# Reshaping a nanobody against ribosomal protein uL22

The target was bacterial uL22, a protein of the large ribosomal subunit. Its binding site spanned helices and an adjoining loop, with leucines set among polar and charged residues.

Target sequence: MIVVKNNSVSKSARKVRQVSDLIRRKKVEEALRILRFNDKKEISIMLTKLLNSGLQIASDSEKYDLDNLIVETIEVNEGPTLKRIQPRAQGRAFRIRKRTSYVTVALKEA

Starting nanobody sequence: DVQLVESGGGLVQPGGSLRLSCAASESLVRRHAMAWYRQGPGEQRELVAVILTRGYPLYADSVKGRFTISRDNAKNMVYLLMSNLRPEDTAVYYCNRVRRGPWGQGTQVTVSS

Here is the predicted structure of the unmutated complex.
């Protein structure tokens, strides 16, 4: 089983789950096709990079049938909410809350 | 009964292009993800590119944007189109399935002015 993580996702867990639910339990090549044509581009690109990392690990190990890897689990947990100050004209600053997510993907040979 | 024959290597100038070919048995190419590997002088064999059975490619970072892997299942062939070649691409190139298999003799690529 191959586990890959991205703990720096600048999207809320709810938004990430909208896309990750489409690819859970799919063969990895099918999941990549789904992500390629998905309209949530930022999340799809992030998940594509994560799946590519998992495929690279599987390929380098030479132990897996890459055509039979499946997205066994995707866990999307809330990360820290980042509080940032955004400068504005006239010296006024705004406080911005930015939700983040921790994404963990497990790949398994079916 | 399983044979891998790499071809298409040669001497090329920096910035040039080559197309490598891999002829393999029908059962090997159609049923498995296929890959190109390379081994430079005194170096370990390294993965260059993978192509999954439905045609999804993966590339090592050092060759992204310059190399293109493809497959022709009707001819039992896997190809590697190499563009914008650099001296560090000099190596013996091997084709194989990703999961394991016997190695062929490889094909030499030399990039030098």
């Amino acid at each position: 089983m191959i586990v890959v993580k991205n703990n720096s996702v600048s999207k809320s867990a709810r938004k990430v789950r909208q896309v990750s639910d489409l690819i859970r339990r799919k063969k990895v090549e099918e999941a990549l096709r789904i992500l390629r044509f998905n309209d949530k581009k930022e999340i799809s690109i992030m998940l594509t990079k994560l799946l590519n990392s998992g495929l690279q690990i599987a390929s380098d190990s030479e132990k897996y049938d890459l055509d039979n890897l499946i997205v066994e689990t995707i866990e999307v947990n809330e990360g820290p909410t980042l509080k940032r100050i955004q400068p504005r004209a006239q010296g006024r600053a705004f406080r911005i809350r930015k939700r983040t997510s921790y994404v963990t993907v497990a790949l398994k040979e079916a | 009964d399983v044979q891998l024959v790499e071809s298409g290597g040669g001497l090329v100038q920096p910035g040039g292009s080559l197309r490598l070919s891999c002829a393999a048995s029908e059962s090997l190419v159609r049923r498995h993800a296929m890959a190109w590997y390379r081994q430079g002088p005194g170096e370990q064999r390294e993965l260059v590119a993978v192509i999954l059975t439905r045609g999804y490619p993966l590339y090592a970072d050092s060759v992204k944007g310059r190399f293109t892997i493809s497959r022709d299942n009707a001819k039992n062939m896997v190809y590697l189109l190499m563009s914008n070649l650099r001296p560090e691409d000099t190596a013996v190139y091997y084709c194989n399935r990703v999961r394991r298999g016997p190695w062929g003799q490889g094909t030499q690529v030399t990039v030098s002015s």

Nothing here was measured: every structure and every outcome was predicted by computation.

At the start, the binder's CDR2 loop lay against target E29, L32, N52, L55 and L66. CDR1 and CDR2 both hydrogen-bonded to target D67, while CDR3 reached target S59, K63 and Y64. Each design was compared with its parent sequence, the best one found up to that point.

## Design 1: Y56L+Y59F

Bearing Y56L+Y59F in CDR2, the binder was predicted to bind less strongly, and the pair was dropped. Binder Y56 had rested against target E29 and L32 and hydrogen-bonded to N52, whereas binder Y59 only grazed target Q56. The variant could not be placed reliably. Losing the ring and hydroxyl at 56 was a plausible cause, although neither replacement was tested alone.

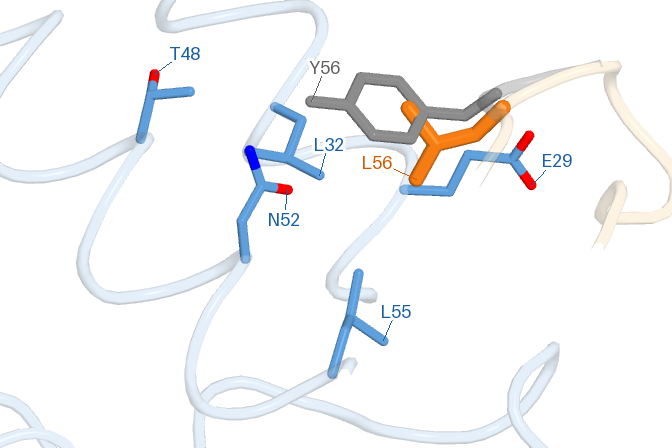
Y56L, with the old side chain in gray, the new in orange, and target E29, L32 and N52 in blue. These views use one predicted model apiece and draw its polar contacts as dashes; some don't hold up in repeat predictions, and the text doesn't count them.

## Design 2: R99E

When R99E was modeled, the complex was greatly destabilized, so arginine stayed. In CDR3, R99 had formed a salt bridge with target E109, lain against K63 and Y64, and hydrogen-bonded to the K63 backbone. No dependable structure emerged, but reversing the charge probably turned attraction into repulsion.

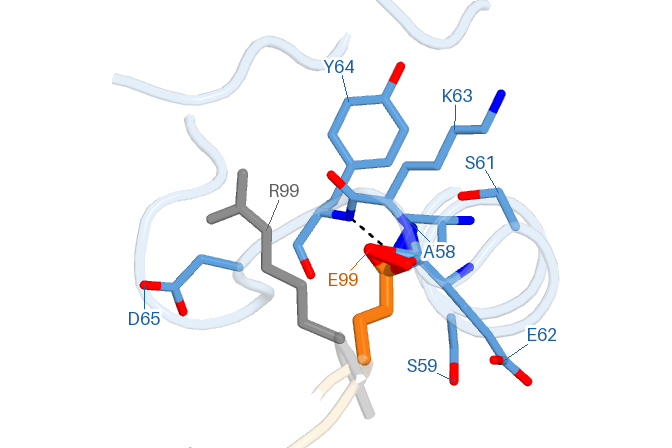
R99E beside target E62, K63, Y64 and D65.

## Design 3: Y56W

Y56W left the binder's predicted hold tighter and entered the parent sequence. Tryptophan preserved tyrosine's contacts, including hydrogen bonds to target E29 and N52, and added packing against target T48 and N52. Its larger ring probably covered this helical surface more fully while still offering a hydrogen-bond donor. Binder R99 also gained contact with target D65.

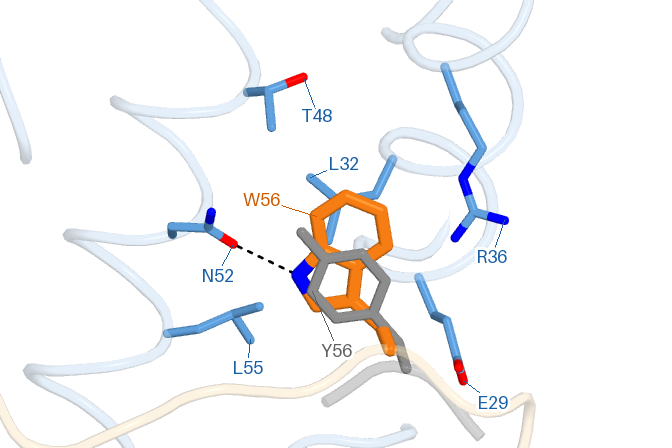
Y56W among target E29, L32, T48 and N52.

## Design 4: V50T+R54L

Introduced into CDR2, V50T+R54L produced a predicted gain in binding, and both were kept. Binder position 50 still only brushed target S59 and L66. Binder L54 gave up arginine's salt bridge to target E30 but retained the packing and backbone hydrogen bond with E29, suggesting that the bridge was dispensable. The backbone of binder Y59 gained a bond to target Q56, while some packing on target L66 and N52 disappeared. Neither replacement could be credited alone.

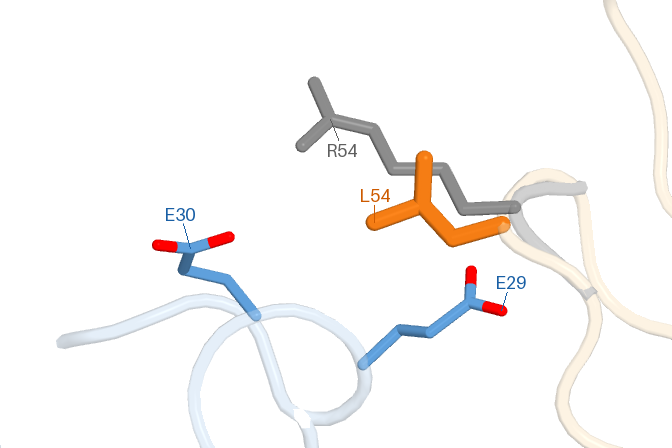
R54L beside target E29 and E30.

## Design 5: L58I

In the L58I variant, predicted recognition was poorer, and leucine was retained. Binder L58 had leaned on target L55, and isoleucine also reached Q56 and S59. However, binder T53 lost its backbone bond to target D67, and binder W56 its packing against target E29. Branching nearer the backbone may have shifted CDR2 at the expense of those contacts.

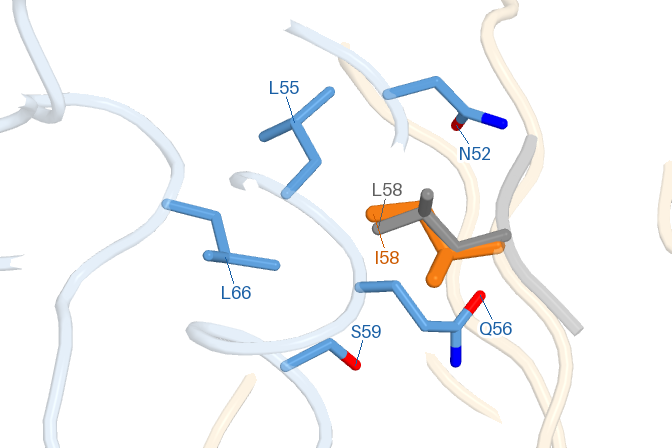
L58I near target L55, Q56 and S59.

## Design 6: T53P+V98S

T53P+V98S raised predicted affinity and was carried forward. In CDR2, proline surrendered threonine's hydrogen bonds to target E29 and D67, while CDR3 position 98 made no lasting contact before or after. The gains lay elsewhere: target D67 acquired a hydrogen bond from binder H32 and a salt bridge from binder R97, and framework L47 met target E62. Proline may have favored a useful loop shape, but its effect was not separated from serine's.

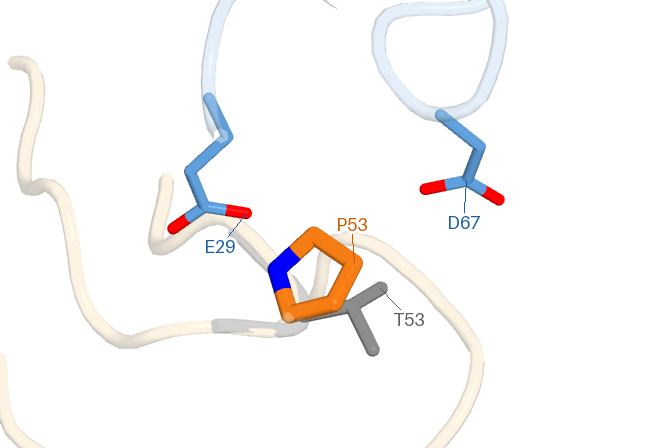
T53P with target E29 and D67.

## Design 7: L52I+L54W

Bearing L52I+L54W, the binder was expected to bind less strongly, and neither was adopted. Binder L52 had touched target E29, L55 and L66, but isoleucine reached only L55. Binder W54 found target L32, R33, R36 and F37, yet binder positions 54, 55 and 56 all lost their backbone bonds to target E29. The new packing apparently could not repay that loss.

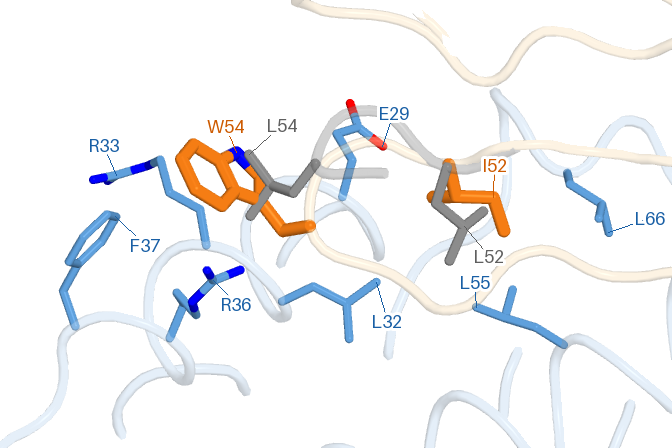
L52I+L54W near target E29, R33, F37 and L55, with the old binder laid onto the new pose.

## Design 8: L52I+G55D

When L52I+G55D was modeled, the complex was severely destabilized, and the parent sequence stood. Binder L52 had supplied nonpolar packing, and the backbone of binder G55 had bonded to target E29. No credible arrangement was found. Aspartate may have strained the loop or repelled that glutamate, though isoleucine could also have contributed.

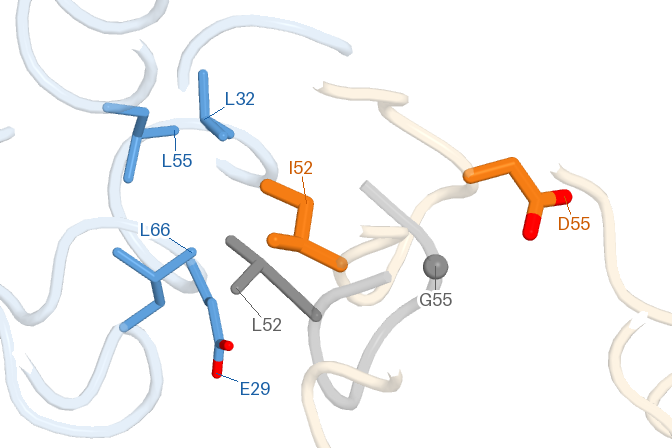
L52I+G55D with target E29, L32, L55 and L66.

## Design 9: L52D

L52D left the predicted hold far looser and was discarded. Leucine had sat against target E29, L55 and L66, and the variant had no trustworthy placement. A carboxylate was probably ill suited here, since it would have to shed water beside two leucines while facing a like charge.

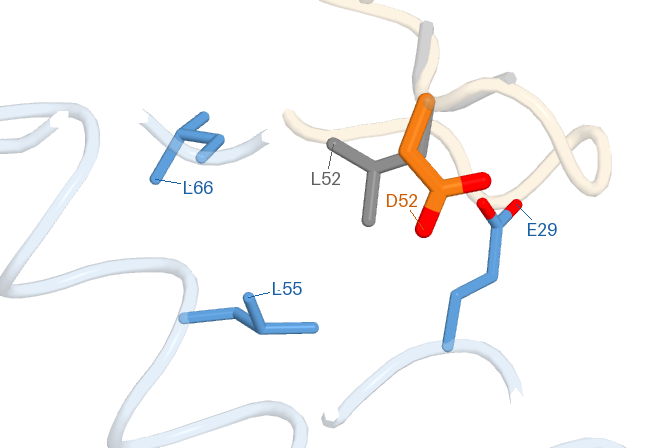
L52D laid onto the earlier design's pose, near target E29, L55 and L66.

## Design 10: L54D

Introduced into the parent sequence, L54D produced a large predicted loss in binding and was not kept. Aspartate formed a salt bridge with target R33 but brought negative charge close to target E29. Its own backbone bond to E29 survived, while those from binder G55 and W56 disappeared. Repulsion probably unsettled this stretch of CDR2.

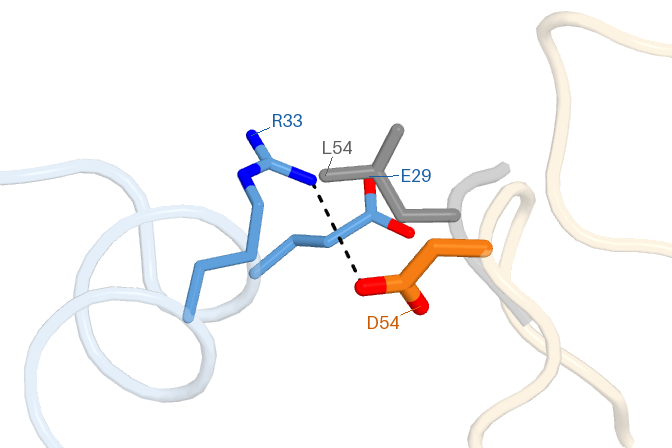
L54D beside target E29 and R33.

## Design 11: L58V

In the L58V variant, predicted recognition was about the same, so the parent sequence remained. Valine kept contact with target L55 and added Q56 and L66. Elsewhere, packing on target L66 and D67 increased, but binder R97 lost its salt bridge to D67. These changes may have balanced. Because valine branches as isoleucine does, branching alone could not explain Design 5.

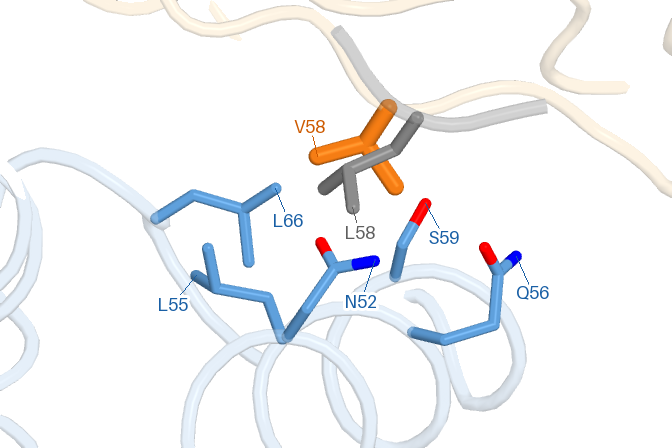
L58V near target L55, Q56 and L66.

## Design 12: P53T+W56N

P53T+W56N sharply lowered predicted affinity and was set aside. Both new residues hydrogen-bonded to target E29, but tryptophan's broad packing across target E29, L32, T48 and N52 vanished. Since earlier parent sequences had tolerated T53, removing the ring was the likelier cause.

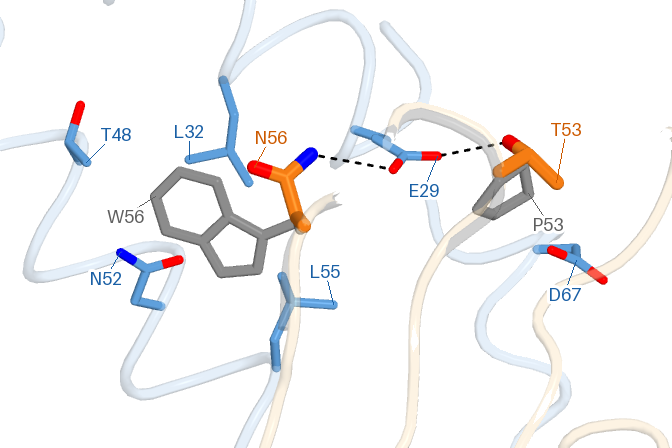
P53T+W56N with target E29, L32, N52 and D67.

## Design 13: H32N+L54R

Bearing H32N+L54R, the binder was predicted to bind less strongly, and the pair was dropped. In CDR1, asparagine lost histidine's hydrogen bond to target D67, which also lost its bridge to binder R97. Binder R54 regained the salt bridge to target E30 but lay near positively charged target R33. Either replacement could have been responsible.

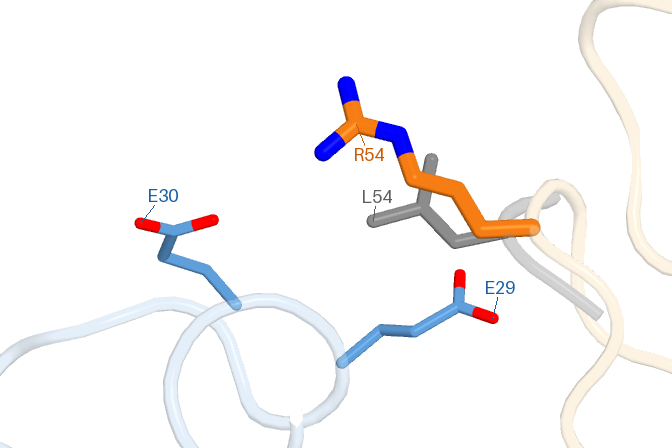
L54R beside target E29 and E30.

## Design 14: A33T+Y59L

When A33T+Y59L was modeled, the complex was stabilized, and both joined the parent sequence. In CDR1, T33 kept alanine's backbone bond to target D67, added a side-chain bond to it, and touched target L66. Threonine's hydroxyl and methyl groups seemed to match this pairing of acid and leucine, though its contribution was not isolated. Binder L59 preserved the backbone bond to target Q56. Binder L52 lost contact with target L66, and binder R97 its bridge to target D67.

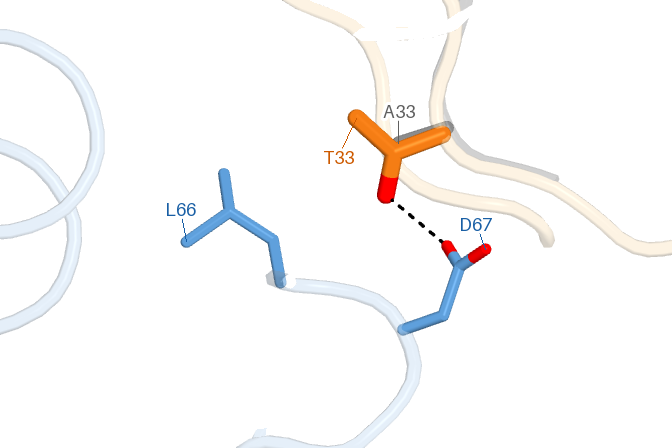
A33T beside target L66 and D67.

## Design 15: T33I+R97I

T33I+R97I left the predicted hold much looser and was rejected. Isoleucine at binder position 33 lacked the hydroxyl that had bonded to target D67. In CDR3, R97 had no persistent contact by then, but its charge or structural role might still have mattered. Without a reliable model, the cause remained uncertain.

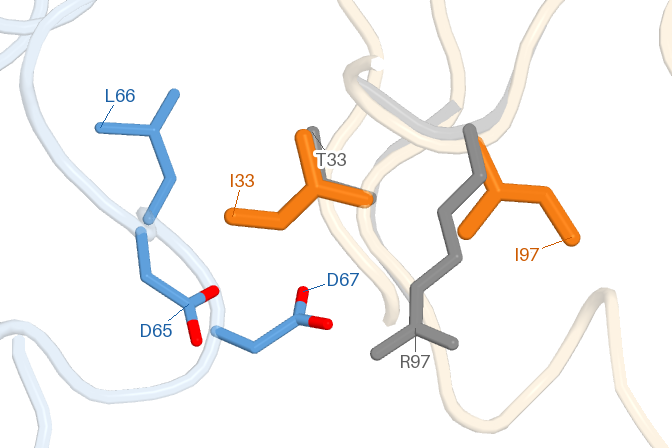
T33I+R97I laid onto the earlier design's pose, near target D65, L66 and D67.

## Design 16: W56S+L58A

Introduced together, W56S+L58A produced a large predicted loss in binding, and neither was retained. Binder W56 had covered the patch around target L32 and T48, and binder L58 had rested on target L55 and Q56. The complex could not be modeled with confidence, but shortening both side chains presumably removed too much nonpolar surface.

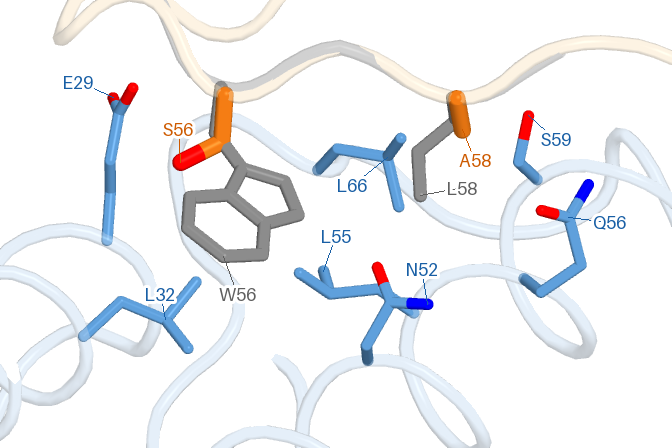
W56S+L58A laid onto the earlier design's pose, near target L32, N52, L55 and Q56.

## Design 17: P53K+W56R

In the P53K+W56R variant, predicted recognition was far poorer, and the parent sequence stood. Binder K53 made a backbone bond to target E29, but binder R56 held only target N52. Hydrogen bonds from binder H32 to target D67 and binder G55 to target E29 also disappeared. Flexible, charged arginine probably substituted poorly for a broad ring, although lysine may have shared the cost.

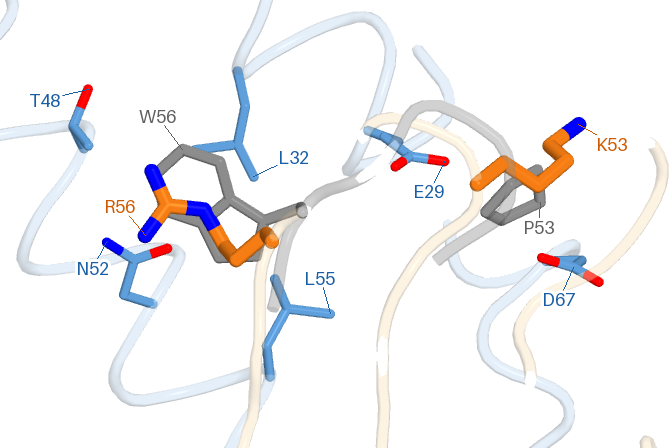
P53K+W56R with target E29, L32, T48 and N52.

## What the target wants from a binder

Design 14 was the best overall, with far better predicted binding than the start and a confidently modeled interface. It carried A33T+V50T+T53P+R54L+Y56W+Y59L+V98S.

Final sequence: DVQLVESGGGLVQPGGSLRLSCAASESLVRRHTMAWYRQGPGEQRELVATILPLGWPLLADSVKGRFTISRDNAKNMVYLLMSNLRPEDTAVYYCNRSRRGPWGQGTQVTVSS

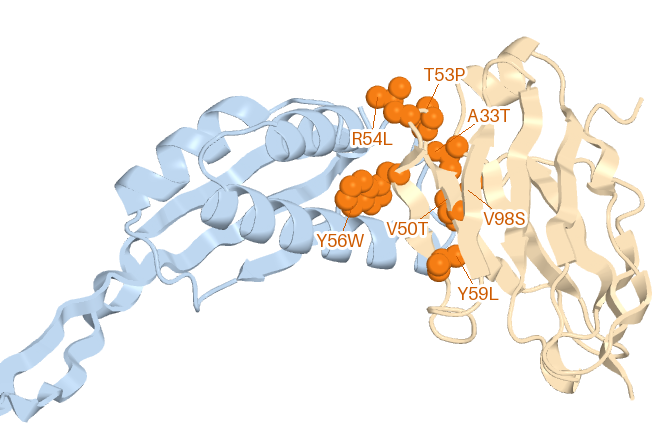
The final complex, with the target pale blue, the binder pale orange, and side chains that differ from the start as orange spheres.

The predictions favored a CDR2 whose backbone at positions 54 to 56 hydrogen-bonded to target E29, with glycine retained at 55. They preferred a large aromatic residue at 56, best of all tryptophan, over target L32, T48 and N52. Leucines at binder positions 52, 54 and 58 supplied the surrounding packing, with valine tolerated at 58.

Along the target's acidic loop, the favored binder offered hydrogen bonds from H32 and T33 to target D67, and placed R99 and R100 against target E62 and D65, respectively. The predictions disfavored acidic residues at binder positions 52, 54 and 99, as well as paired replacements that put aspartate at 55 or removed the ring at 56. Extra contacts did not pay when they came at the cost of the backbone bonds from binder G55 and W56 to target E29.